Tuning a minibinder against an ASCH domain

A tryptophan on a helix near the target's C-terminus offered a broad aromatic face for a binder to rest against. The target was an ASCH domain-containing protein from Limosilactobacillus, and the starting design was a 94-residue helical minibinder with an aspartate-rich tail. All structures here were modelled, and each reported effect on binding came from computation, not experiment.

Target sequence: MKALSLYPQNAAAVAWDEKLVEYRSWQTKYRGPVLICANARKTCGYLSGYGLCVMNLEGIYHFPDKTLGWRFSPFQTGKSYHIEPVPVKGRQRLFGVPDHLIQPVQWKRDGQTNDQEKHEWWANVYLPLIENR

Starting binder: SRLEDLIAELKKVIAELEGADDAEAEEVIEKLFKLMRKVARALKELPDSSDSPELNFEIYALFRKAMRLVYDYYNRKNGGGSSDDDDDDDDDDN

Co-folded model of the target and the binder:
Amino acid sequence: MKALSLYPQNAAAVAWDEKLVEYRSWQTKYRGPVLICANARKTCGYLSGYGLCVMNLEGIYHFPDKTLGWRFSPFQTGKSYHIEPVPVKGRQRLFGVPDHLIQPVQWKRDGQTNDQEKHEWWANVYLPLIENR
Amino acid sequence: SRLEDLIAELKKVIAELEGADDAEAEEVIEKLFKLMRKVARALKELPDSSDSPELNFEIYALFRKAMRLVYDYYNRKNGGGSSDDDDDDDDDDN
């Protein structure tokens, strides 16, 4: 699967469904699933060095100031767009991560709303993995 | 209860972050994440008879508020959160 490294706070914002546009100076013809990874930067309170969720790259918007906006939407890897967090050594631009390392969350229950799943993933999966020094 | 005490402390630390200047913010953020872990653990350890959707919703609303403040801090500090810096891509202006 193609993957993209973000600063830990931006990767977390994507996993919270709060950040659906990623700003880049470069573009790609690729469209489809992208594993969103937090890079290795130590950022207090955020998980670093993990793939967190899969998003669909819908398109690239060209702003008047020549900024490029990569538009994402959640991609269902199973019952959710979240994955079991996978250690990933990030690289520049789009890079490859073997598909077998990307496991859909196994605990999402039938009938659970997206907000409930998001909060349970964050509370029970993301927070326990964070190093707080 | 322990969970009620942790929730009260969480509200206090959220307010502390709202009032913190940039020099103090990261220390408060560290405290905040440690506290959110304690709240999440205490919530998970509740007996099923004490668990409620309303309590879970209240806690997750506080978590969402906390995470918004932390995200806004790092975006302000990093000048808008440009992801080109995340990529360390010096070669590419295409």

In the starting model, the binder's second and third helices covered the target's Trp122 and nearby Trp16, Tyr46 and Leu127, while its tail trailed past the target's Glu22 and Arg24. Each mutant was built on the current lead, the best design up to that point, and compared with it. All mutations were in the binder.

The first mutant, D92N, neutralized a tail aspartate that had no steady contact with the target. The takeaway was that predicted binding held steady. Asn92 found no partner either, so its charge probably mattered little. Elsewhere in the tail, Asp86 gained a salt bridge to the target's Arg24 and Ser83 lost a hydrogen bond to its Glu22.

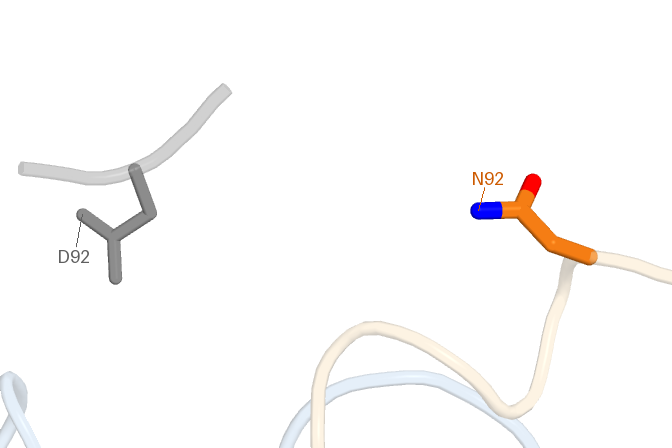
D92N, with no target residue near enough to draw; close-ups show the old side chain in gray, the new in orange and target residues in blue. Each close-up shows one of several predicted models, with close polar atoms joined by dashes; only those that persist from model to model count as bonds in the text.

A40G removed a methyl group in the second helix that rested on the target's Ala123. Predicted binding after this mutation was weaker. The mutant could not be placed with confidence, so its contacts were unknown. Glycine favors helices much less than alanine does, and it may have loosened this one.

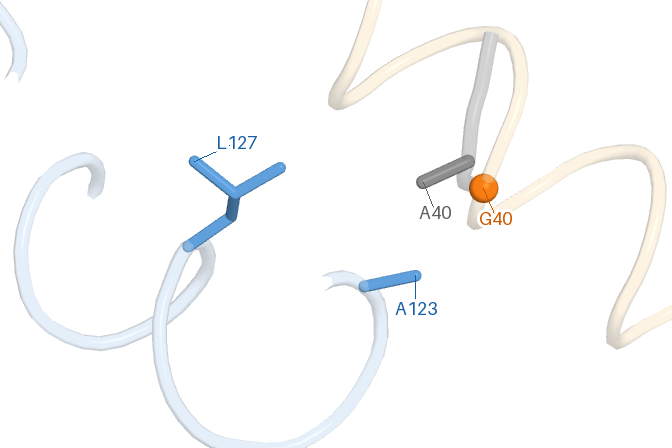
A40G beside the target's Ala123 and Leu127.

Y71R replaced a third-helix tyrosine that lay against the target's Gln9 and Ala13 and made a backbone hydrogen bond with its Tyr46. Computed affinity stayed at the level of the current lead. Arg71 kept those contacts and hydrogen-bonded to the target's Asn10, but brought a positive charge close to its Lys19. Gain and cost may have cancelled, and the tyrosine was retained.

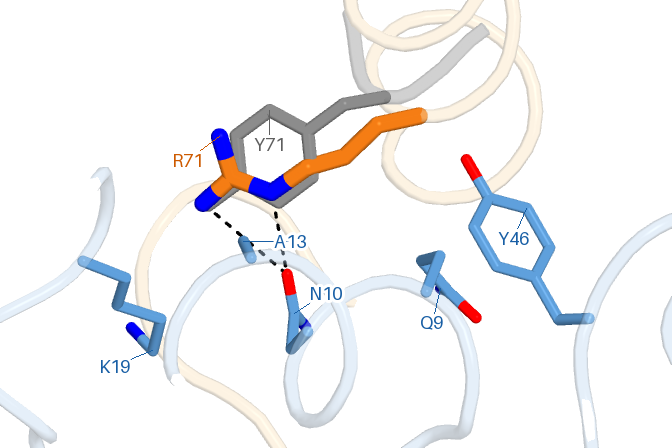
Y71R among the target's Gln9, Asn10, Ala13, Lys19 and Tyr46.

V70I and Y74R came together in the third helix. Val70 touched the target's Tyr46, while Tyr74 contacted the target's Gln9, Thr43 and Tyr46 and hydrogen-bonded to the backbone of its Cys44. Predicted binding went down sharply, and no reliable pose emerged. Extra bulk at 70 or a charge at 74 could have disturbed the fit around Tyr46, but the two effects could not be separated.

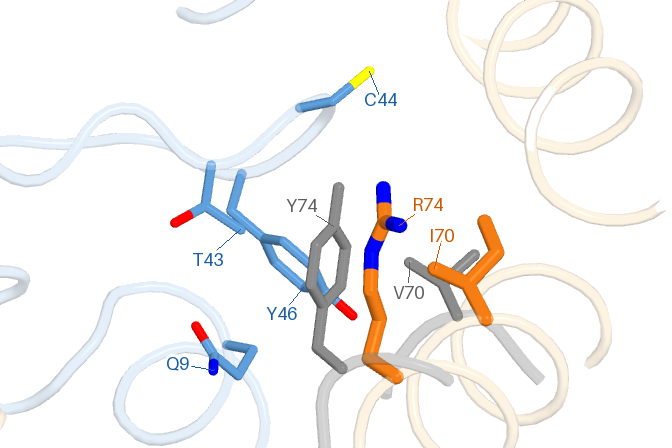
V70I and Y74R with the target's Gln9, Thr43, Cys44 and Tyr46.

D86G and D87P replaced two tail aspartates, neither in steady contact with the target. For this pair, modelled binding held level. Gly86 remained free and Pro87 only grazed the target's Gln92, suggesting that little depended on the charge or stiffness of this stretch.

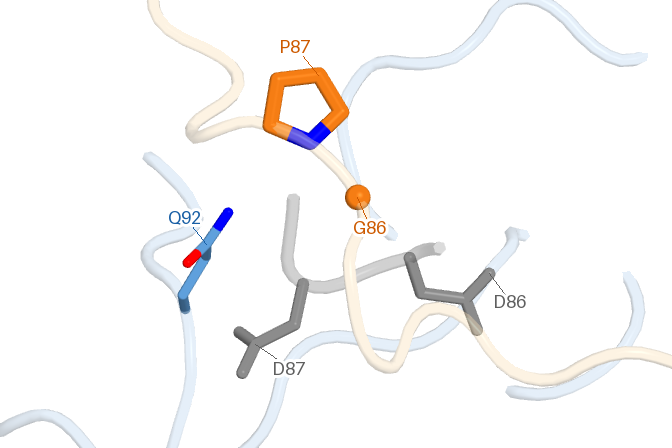
D86G and D87P with the target's Gln92, the old binder overlaid on the new pose.

D86G was then tested alone, again removing an unpartnered carboxylate. Binding afterward was predicted to be about the same. Gly86 made no lasting contact, though the pose shifted and the binder's Ser82 took over from Ser83 in hydrogen-bonding to the target's Glu22. Such tail bonds appeared interchangeable.

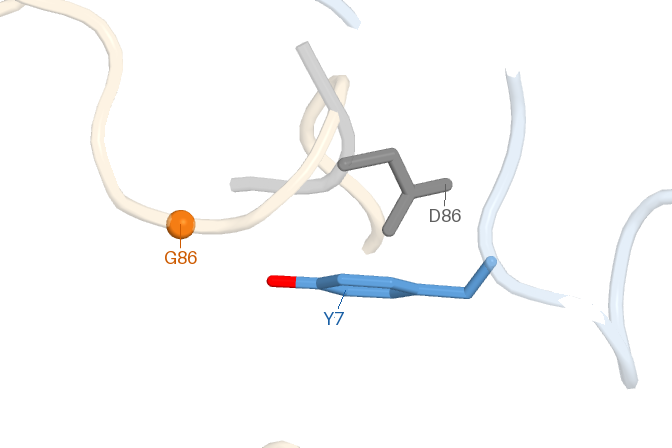
D86G and the target's Tyr7, the old binder overlaid on the new pose.

Y60F and Y74I changed two third-helix tyrosines, the former resting on the target's His119 and the latter spanning its Gln9, Thr43 and Tyr46 and bonding to its Cys44 backbone. The mutant retained the current lead's predicted affinity. Phe60 kept His119 and added the target's Trp16 and Asp115, while Ile74 kept the packing but lost the hydrogen bond. Position 74 apparently did not need a ring, although a gain at one site could have masked a loss at the other.

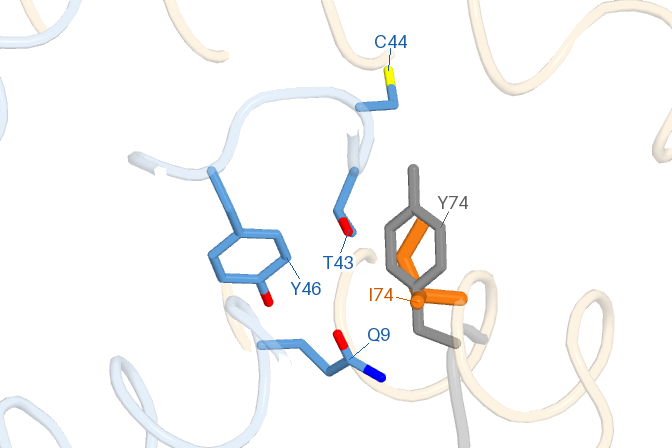
Y74I against the target's Gln9, Thr43, Cys44 and Tyr46.

F33I exchanged a second-helix phenylalanine that sat against the target's Gly45, Leu127 and Ile130. Predicted binding went up by a large margin, and this mutant became the current lead. Ile33 still met Gly45 and Leu127 but no longer reached Ile130, and the binder's Arg64 gained a salt bridge to the target's Glu18. A smaller hydrophobic side chain may have let the helices seat more comfortably, though the contacts alone did not explain so large a gain.

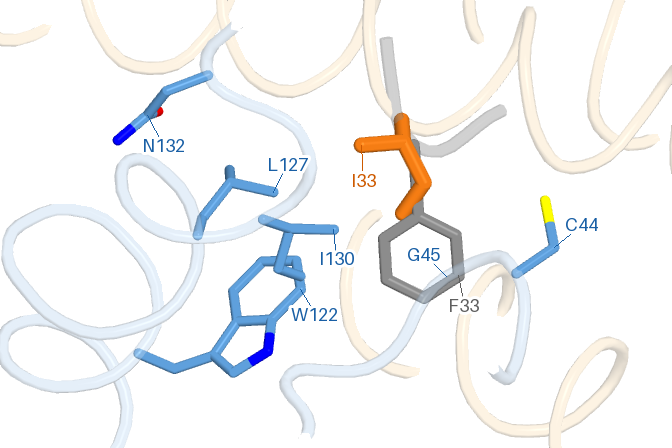
F33I with the target's Cys44, Gly45, Trp122, Leu127, Ile130 and Asn132.

D91Q altered another tail aspartate without a steady partner. The upshot was no real change in computed binding. Gln91 was equally unattached, as might be expected of a polar residue left in solvent.

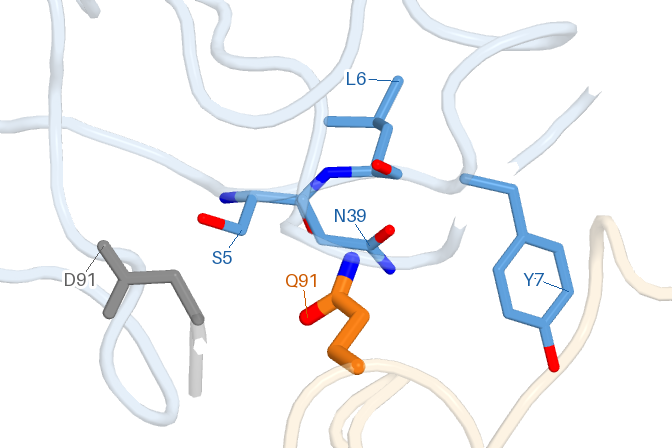
D91Q and the target's Ser5, Leu6, Tyr7 and Asn39, the old binder overlaid on the new pose.

Y71R was next made on the lead carrying Ile33, where Tyr71 hydrogen-bonded to the target's Asn10 besides contacting its Gln9, Ala13 and Tyr46. Predicted binding came out weaker. Arg71 reproduced these contacts and again approached the target's Lys19, while the binder's Arg64 and Arg68 lost salt bridges to the target's Glu18. With tyrosine already supplying the Asn10 bond, arginine seemed to offer little to offset the repulsion.

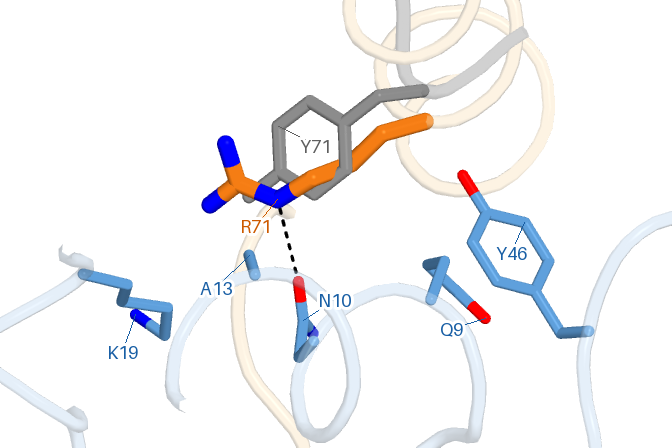
Y71R with the target's Gln9, Asn10, Ala13, Lys19 and Tyr46.

E30R reversed the charge of a second-helix glutamate that leaned on the target's Cys44. Modelled affinity improved over the current lead, and the mutation was carried forward. Arg30 kept Cys44 and reached the target's last two residues, Asn132 and Arg133, packing against both and forming backbone hydrogen bonds with them. Arginine's length and hydrogen-bond donors probably suited this chain end, even though the binder's Arg68 lost its salt bridge to the target's Glu18.

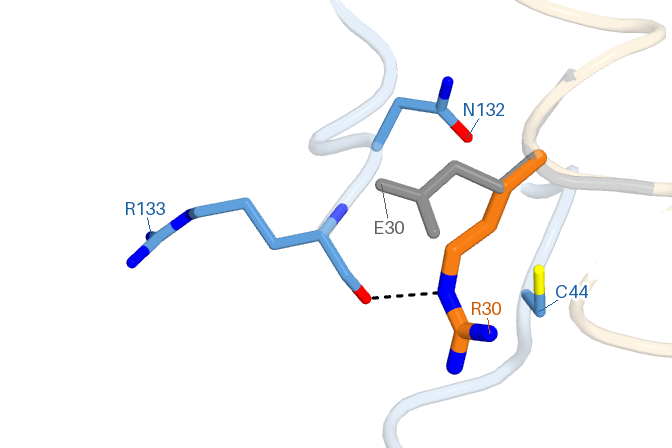
E30R beside the target's Cys44, Asn132 and Arg133.

N78L replaced an asparagine at the end of the third helix that just brushed the target's Gln9. Predicted binding stayed put. Leu78 made the same glancing contact, presumably finding no hydrophobic surface to bury itself against.

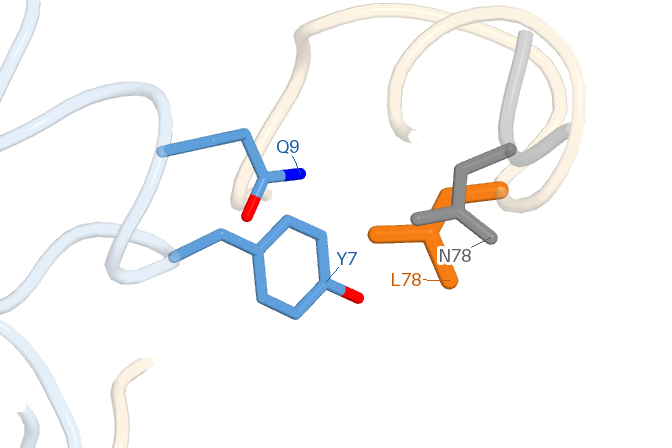
N78L near the target's Tyr7 and Gln9.

D89E lengthened a tail side chain that skimmed the target's Gly90. Here the takeaway was that computed binding held steady. Glu89 grazed the target's Gln92 instead, apparently trading one marginal contact for another.

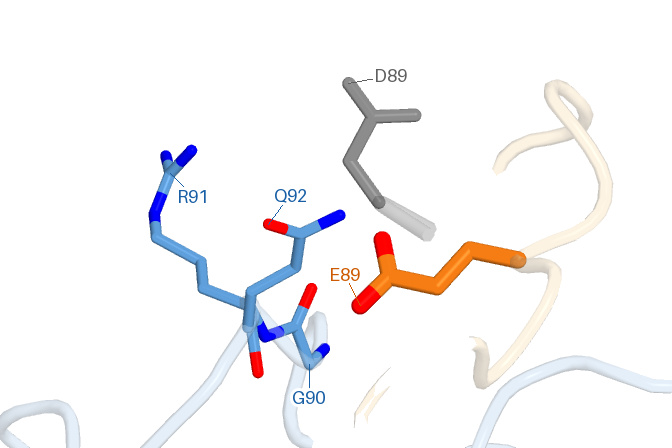
D89E and the target's Gly90, Arg91 and Gln92, the old binder overlaid on the new pose.

Y71R was also made on the lead carrying both Arg30 and Ile33, in which Tyr71 still engaged the target's Gln9, Asn10, Ala13 and Tyr46. Binding after the mutation was predicted to be weaker. The pose shifted, Arg71 lacked the Asn10 bond, and the binder's Arg30 let go of the target's Asn132. The cost may therefore have been spread across the interface.

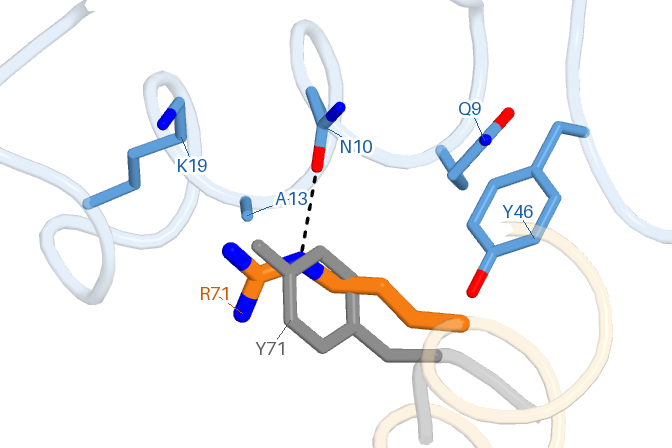
Y71R shown with the target's Gln9, Asn10, Ala13, Lys19 and Tyr46.

S83D added a charge to the tail, where serine lightly touched the target's Glu22, Tyr23 and Arg24. Predicted affinity matched that of the current lead. Asp83 hydrogen-bonded to the target's Asn10 but sat near the like-charged Glu22, which plausibly offset the benefit.

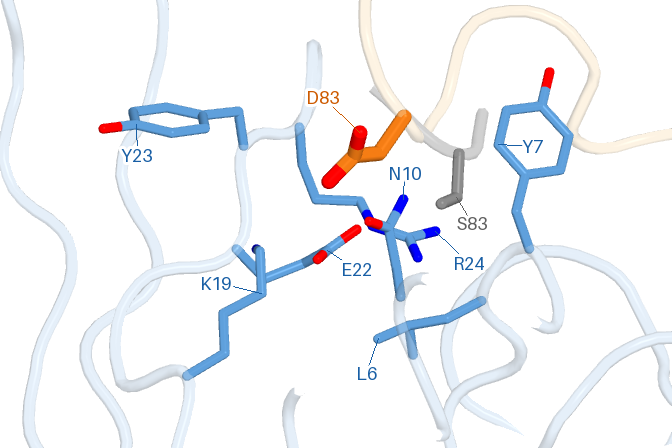
S83D amid the target's Leu6, Tyr7, Asn10, Lys19, Glu22, Tyr23 and Arg24.

D89G removed the side chain that skimmed the target's Gly90. Modelled binding stayed where it was. Gly89 made only faint contact with the target's Ser25. Since aspartate, glutamate and glycine all served equally, this position seemed to contribute little.

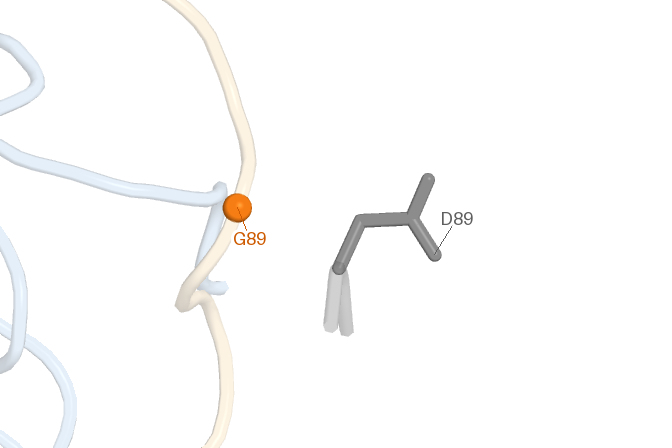
D89G, the old binder overlaid on the new pose, with no target residue near enough to draw.

Y71R and Y74Q together replaced neighboring tyrosines on the third helix. Tyr71 contacted the target's Gln9, Asn10, Ala13 and Tyr46, and Tyr74 its Gln9, Thr43, Tyr46 and Cys44 backbone. The takeaway was that predicted binding improved, making this mutant the current lead. Both new residues preserved those contacts, although Arg71 lay near the target's Lys19. The binder's Arg68 regained its salt bridge to the target's Glu18, and Arg64 and Met67 added backbone hydrogen bonds with the target's Trp16 and Tyr46, respectively.

Y71R alone had lowered predicted binding on the same lead, so the gain depended on including Y74Q. Glutamine, slimmer than tyrosine yet still able to bond to Cys44, may have let the helix settle better. Y74Q was never tested alone, so whether Arg71 helped remained open.

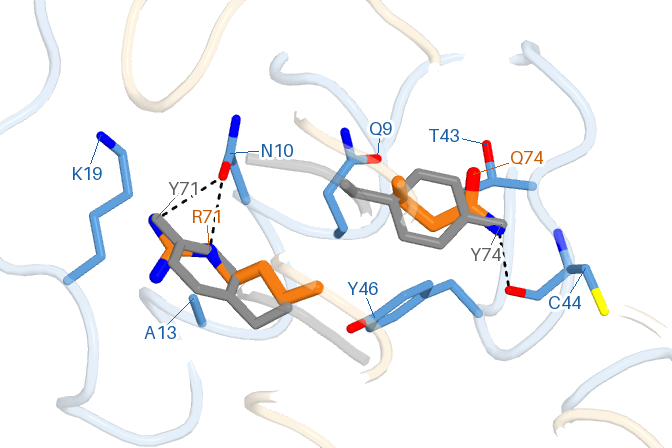
Y71R and Y74Q with the target's Gln9, Asn10, Ala13, Lys19, Thr43, Cys44 and Tyr46.

D84G removed a tail aspartate that hydrogen-bonded to the target's Asn10 while pressing against its like-charged Glu22. Predicted binding afterward was about the same, and the mutation was not kept. Gly84 only grazed the target's Glu22 and Arg24, so losing a bond and relieving a repulsion may have balanced out.

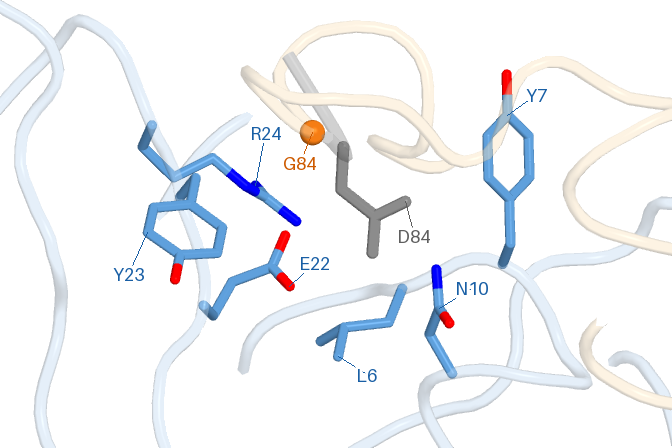
D84G near the target's Leu6, Tyr7, Asn10, Glu22, Tyr23 and Arg24.

The best design overall carried E30R, F33I, Y71R and Y74Q. Its interface was modelled with confidence, and it was predicted to bind far better than the starting design.

Final binder: SRLEDLIAELKKVIAELEGADDAEAEEVIRKLIKLMRKVARALKELPDSSDSPELNFEIYALFRKAMRLVRDYQNRKNGGGSSDDDDDDDDDDN

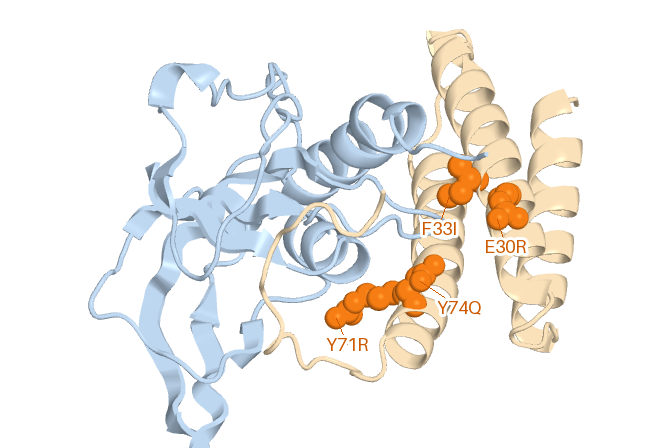
The final complex, with the target in pale blue, the binder in pale orange and the side chains that differ from the start as orange spheres.

For this target, the predictions favored a hydrophobic center with a polar rim, carried by two helices. The binder's Met36, Phe63, Met67 and Val70 covered the target's Trp122, Trp16 and Tyr46, though none was varied alone. The clearest preference was for isoleucine over the bulkier phenylalanine at binder position 33, facing the target's Gly45 and Leu127. At the rim, the models favored arginine at 30 to reach the target's C-terminus, and glutamine at 74, paired with arginine at 71, to meet the target's Gln9, Asn10 and Cys44 backbone. The binder's Arg64 and Arg68 complemented the target's Glu18.

The predictions argued against glycine at binder position 40, against combining Ile70 with Arg74, and against arginine at 71 while 74 remained tyrosine. Mutations in the tail and at the tip of the third helix made little computed difference, leaving the helical face around the target's tryptophans and Tyr46 as the place where side-chain choice was predicted to count.